# A nanobody against alanine–tRNA ligase

How does a binder grip a surface where many residues have little or no side chain? This site on alanine–tRNA ligase from an Actinomycetes bacterium combines alanine-rich helices with a glycine-rich strand. It offers shallow nonpolar patches, exposed backbone and a few charges.

Target sequence: MKAKGRNRPEIPVVMFGTLIADGKVSAIATANEKAIELGVGANLMLQAALAFLDGRGGGKPDMAQGGGSNVNGVDDAIAAVKALIATKAAN

Starting nanobody: QVQLQESGGGLVQAGGSLRLSCAASGNTSSIFANGWYRQAPGKEREFVAGIVDDYTRAADSVKGRFTISRDNAKNTVYLQMNSLKPEDTAVYYCAAPSIDSNSSYWGQGTQVTVSS

Numbering runs sequentially along each chain rather than by an antibody scheme. All structures and binding effects here are computed, not measured. Each mutant is built on and compared with the reference, the best design so far.

## CDR3 between helix and strand

The S98V mutant shows essentially unchanged predicted binding. Serine and valine alike only graze the target's Gln47 and Gly57. The binder's neighbouring Ile99 gains packing against target Leu46, Gly58 and Gly59, but with no evident benefit, and Ser98 stays.

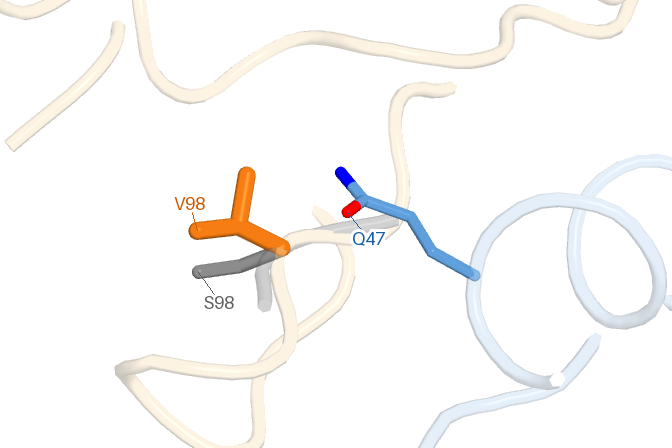
S98V near Gln47, with the old side chain in gray, the new one in orange and target residues in blue. Only one of the repeated predictions is pictured each time, with dashes for its possible hydrogen bonds; only those that persist from model to model count as bonds in the text.

P97W is predicted to make the nanobody bind better. Proline in this CDR3 position rests against the target's Gln47, Leu50 and Ala51. Tryptophan keeps those contacts and adds a hydrogen bond to the backbone of target Gly55, while the binder's Ser104 loses its own bond to Gly55 and Ile99 leaves Gln47. An indole suits such a junction, since it combines a broad nonpolar face with an NH donor. This mutant becomes the reference.

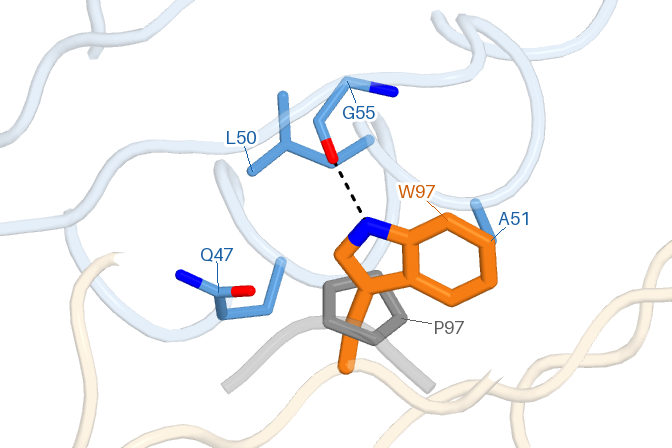
P97W with target Gln47, Leu50, Ala51 and Gly55.

In the W97F mutant, modelled recognition of the target is far poorer. Phenylalanine still covers target Leu50 and Ala51 but loses Gln47 and the hydrogen bond to Gly55. Elsewhere, binder Phe32 leaves target Leu84, and binder Asn102 gains a bond to the Gly59 backbone. An aromatic ring alone seems insufficient: the indole's reach and donor probably both matter. Trp97 stays.

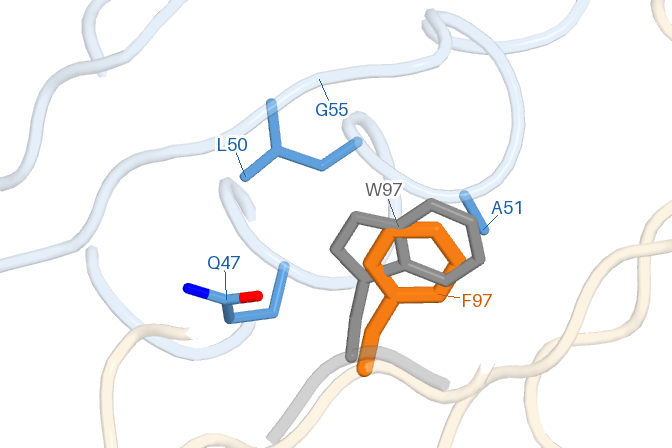
W97F with target Gln47, Leu50, Ala51 and Gly55.

## CDR2 on the helical face

The Y55T mutant shows sharply reduced predicted binding. The binder's Tyr55 lies across target Phe52, Ala79, Ala80 and Ala83, where short alanine side chains leave room for a flat ring. Threonine is probably too small to cover this patch, although the mutant cannot be placed reliably enough to read its contacts. Tyr55 is retained.

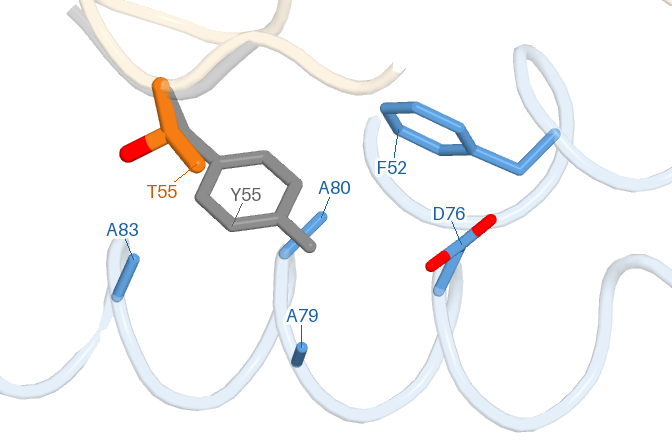
Y55T, laid onto the reference pose, with target Phe52, Asp76, Ala79, Ala80 and Ala83.

G50D+R57K is expected to make the nanobody bind much worse. In the reference, binder Gly50 lightly touches target Phe52, while binder Arg57 packs against Phe52 and forms a salt bridge with Asp76. The mutant has no dependable binding pose. A carboxylate crowded against Phe52 could be costly, but the effects of the two mutations cannot be separated here. The pair is dropped.

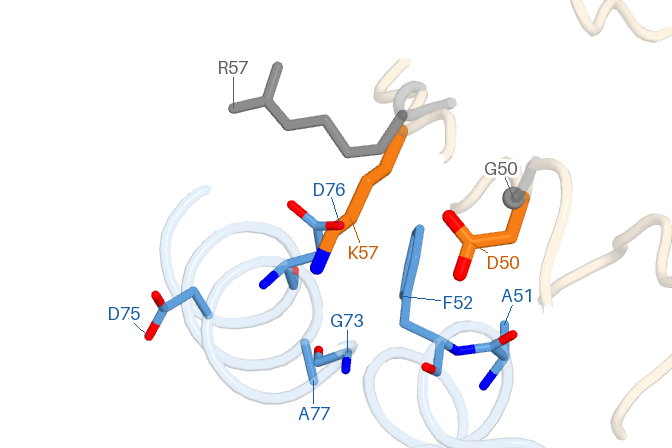
G50D+R57K, laid onto the reference pose, with target residues including Ala51, Phe52 and Asp76.

## CDR3 along the glycine-rich strand

In the N102Y mutant, predicted recognition is better. Asparagine packs against target Gly57 and makes a backbone-to-backbone hydrogen bond with it. Tyrosine preserves both and extends the packing to Gly58. Glycines leave the strand's peptide planes exposed, so a longer side chain can plausibly lie along them. Tyr102 joins Trp97 in the reference.

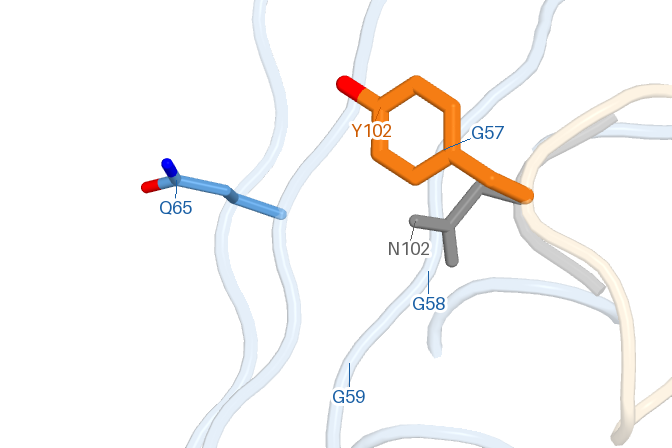
N102Y with target Gly57, Gly58, Gly59 and Gln65.

The S103P mutant shows greatly reduced computed binding. Serine only brushes target Arg56, and proline makes no stable contact. The more telling change is next door, where binder Tyr102 loses its backbone bond to Gly57. Proline restricts backbone geometry and may, in this loop sequence, disturb the pairing with the strand. Ser103 stays.

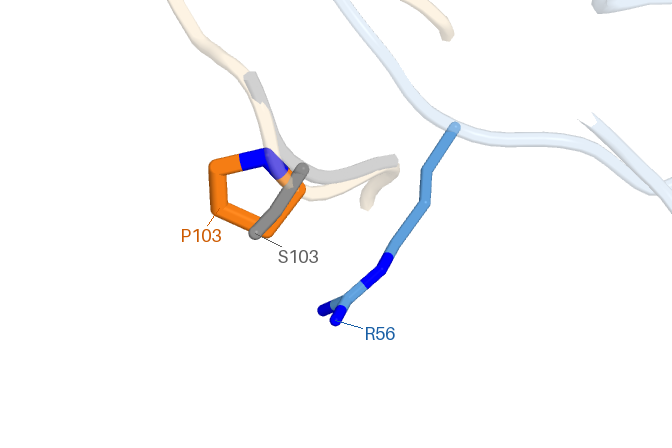
S103P beside target Arg56.

## The rim and centre of the CDR2 and CDR3 contacts

D53P+S101F is predicted to make the nanobody bind worse. Binder Asp53 skims target Leu84, a contact that proline does not sustain, while position 101 remains marginal to Gln47 and Gly57 with either side chain. The binder's Asp54 gains packing and a hydrogen bond with target Thr87, and its Tyr55 bonds to Asp76. However, Tyr55 loses Ala83 and binder Phe32 loses Leu84. The new polar contacts may not repay the lost nonpolar packing. Neither mutation can be blamed individually, and neither is kept.

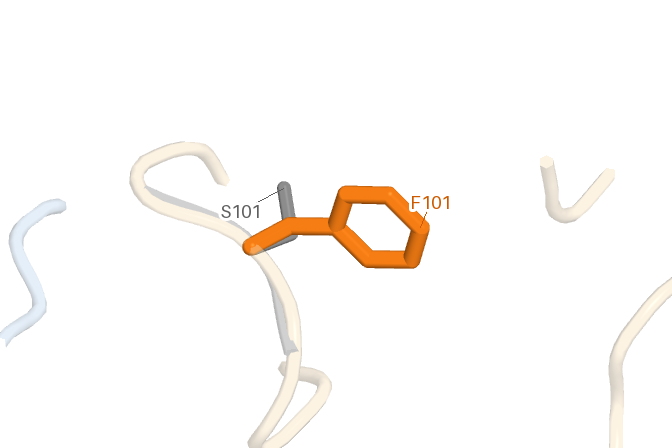
S101F from the D53P+S101F mutant, with no target residue close enough to be drawn.

In the Y55I mutant, modelled recognition is far poorer. Isoleucine touches target Ala80, Ala83 and Leu84 but gives up tyrosine's contacts with Phe52 and Ala79. Together with the threonine result, this suggests that a short, branched side chain cannot replace the ring spanning the two helices, even when it is hydrophobic. Tyr55 remains.

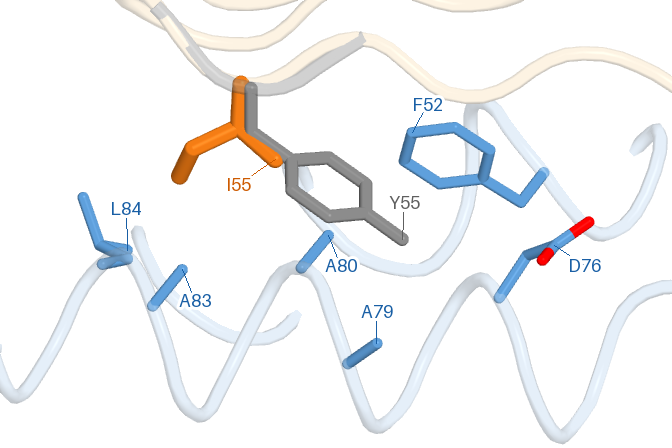
Y55I with target Phe52, Asp76, Ala79, Ala80, Ala83 and Leu84.

The Y102E mutant shows about the same predicted binding. Like tyrosine, glutamate keeps the backbone bond to target Gly57 and packs along Gly57 and Gly58. Both reach farther than the original asparagine, so length may matter more here than aromaticity. With no clear gain, the reference keeps Tyr102.

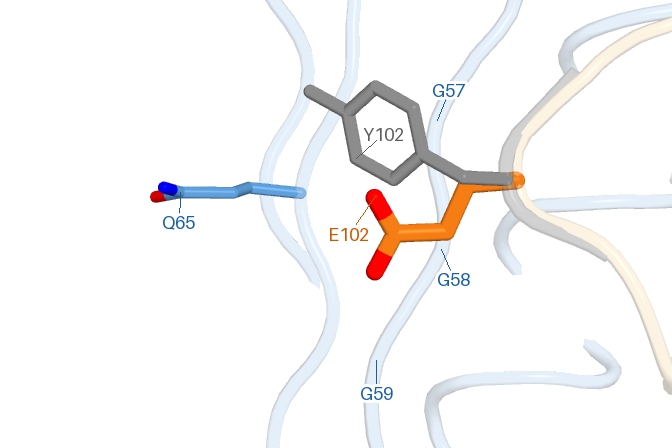
Y102E with target Gly57, Gly58, Gly59 and Gln65.

S98T makes no appreciable difference to computed binding. Threonine adds a methyl group but, like serine, scarcely reaches target Gln47. As with valine, the extra bulk seems to have little to press against, and Ser98 stays.

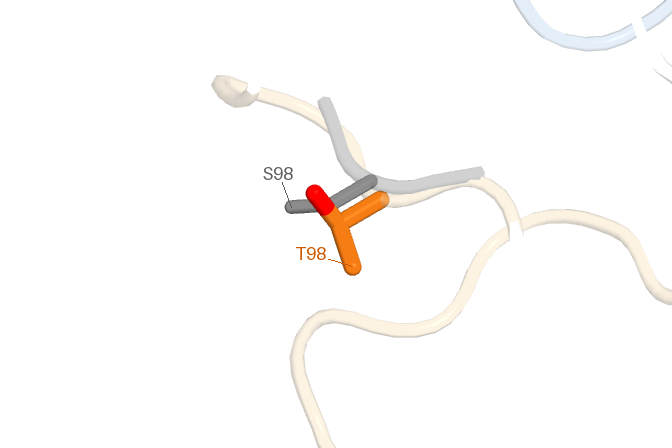
S98T, with no target residue close enough to be drawn.

## The loops around target Gln47 and Asp76

In the F32L+R57K mutant, predicted recognition is better. Leucine in CDR1 keeps phenylalanine's packing against target Leu44, Gln47 and Ala48, but not Leu84. In CDR2, Arg57 packs against target Phe52 and Asp76, with no salt bridge in the current reference, and lysine retains only the Asp76 contact. The backbone of binder Ser101 gains a hydrogen bond to Gln47.

Smaller side chains may let the loops settle more comfortably, but neither mutation can take the credit alone. Lysine's acceptability here does point toward Asp50 as the likelier problem in G50D+R57K. Both Leu32 and Lys57 enter the reference.

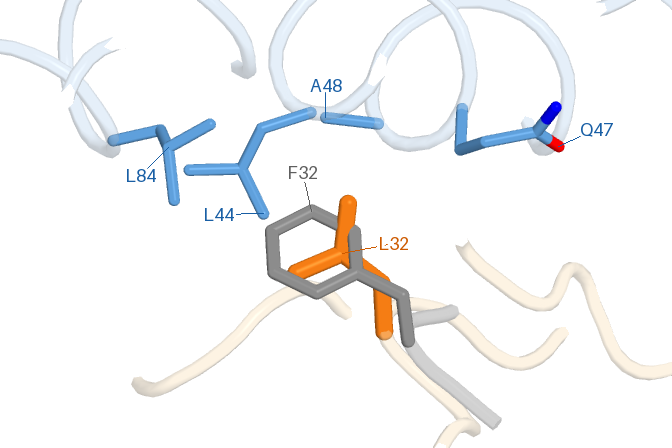
F32L from the F32L+R57K mutant, with target Leu44, Gln47, Ala48 and Leu84.

On this new background, the S98T mutant again shows essentially unchanged predicted binding. Either residue makes only glancing contact with target Gln47, consistent with a position that contributes little directly. Serine is kept.

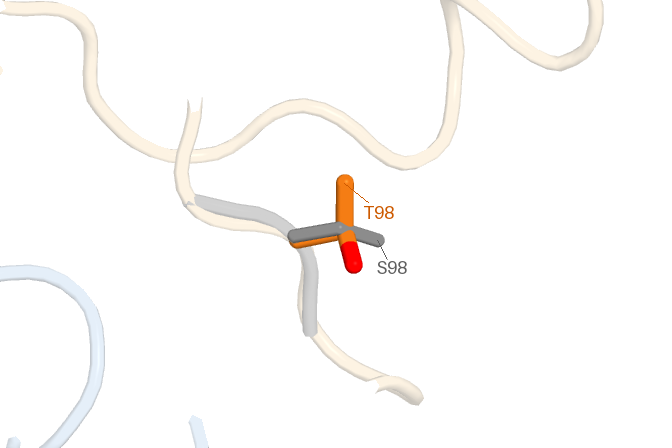
S98T in the Leu32 and Lys57 background, with no target residue close enough to be drawn.

A33S is expected to leave binding much as it is. The binder's Ala33 sits in slight contact with target Gln47, Ala48 and Ala51, whereas serine forms a hydrogen bond to the Gln47 backbone. A hydroxyl must shed water to make such a bond, which may cancel the benefit. Ala33 stays.

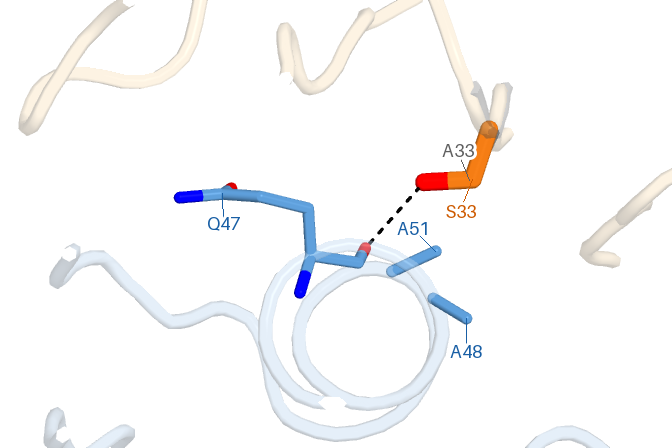
A33S with target Gln47, Ala48 and Ala51.

## Backbone pairing at the strand edge

In the Y102E+S103P mutant, modelled recognition is intact. Glutamate maintains the packing along target Gly57 and Gly58, and proline, like serine, just brushes Arg56. The backbone bond to Gly57 survives, unlike in the S103P single mutant, which supports the idea that losing it caused the earlier drop. The contacts do not explain why proline is tolerated now: both its neighbour and the background differ. The pair is not adopted.

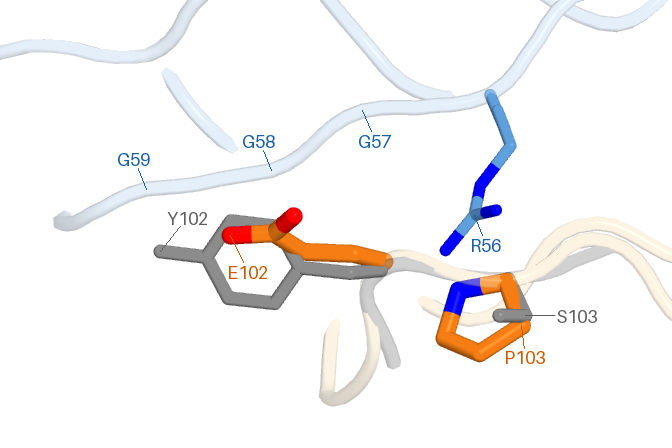
Y102E+S103P with target Arg56, Gly57, Gly58 and Gly59.

The Y102E mutant, made alone on the same reference, shows little change in predicted binding. Position 102 retains its backbone bond to target Gly57 and its packing on Gly57 and Gly58. Binder Ser101 loses its bond to Gln47 at no apparent cost, so that bond is unlikely to explain the F32L+R57K gain by itself. Tyr102 stays.

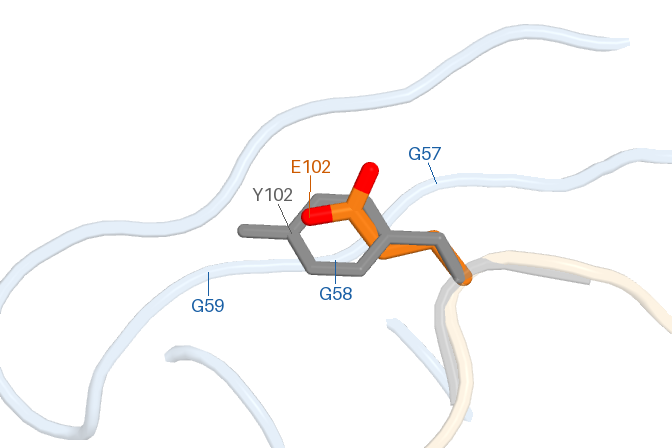
Y102E with target Gly57, Gly58 and Gly59.

## What the target wants

The best design carries F32L+R57K+P97W+N102Y. It has a confidently modelled interface and is predicted to bind far better than the starting nanobody.

Final sequence: QVQLQESGGGLVQAGGSLRLSCAASGNTSSILANGWYRQAPGKEREFVAGIVDDYTKAADSVKGRFTISRDNAKNTVYLQMNSLKPEDTAVYYCAAWSIDSYSSYWGQGTQVTVSS

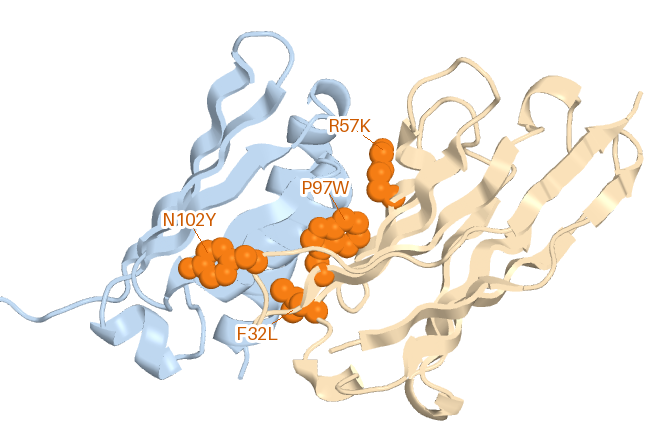
The final complex, with the target in pale blue, the binder in pale orange and the side chains that differ from the start as orange spheres.

The predictions favor large rings at two binder positions. Trp97 covers target Leu50 and Ala51 while bonding to the Gly55 backbone, and Tyr55 spans Phe52 and the alanines of the adjacent helix. At position 102, they favor a side chain long enough to reach target Gly58, either tyrosine or glutamate, with the backbone paired to Gly57. Leu32 against target Leu44, Gln47 and Ala48, and Lys57 against Asp76, are favored as a pair.

Unmutated binder residues complete the modelled interface. Phe47 and Val52 pack against target Phe52, and Ile99 against Asn43 and Leu44. Framework Tyr37, Arg45 and Trp106 surround target Asp54, with Arg45 supplying a salt bridge.

Small substitutions at binder positions 33 and 98 bring no predicted gain. The predictions argue against shrinking Trp97, replacing Tyr55 with a short branched residue, or adding prolines that disturb strand pairing or helix packing. More tentatively, they also discourage placing a charge at binder position 50, beside the target's Phe52.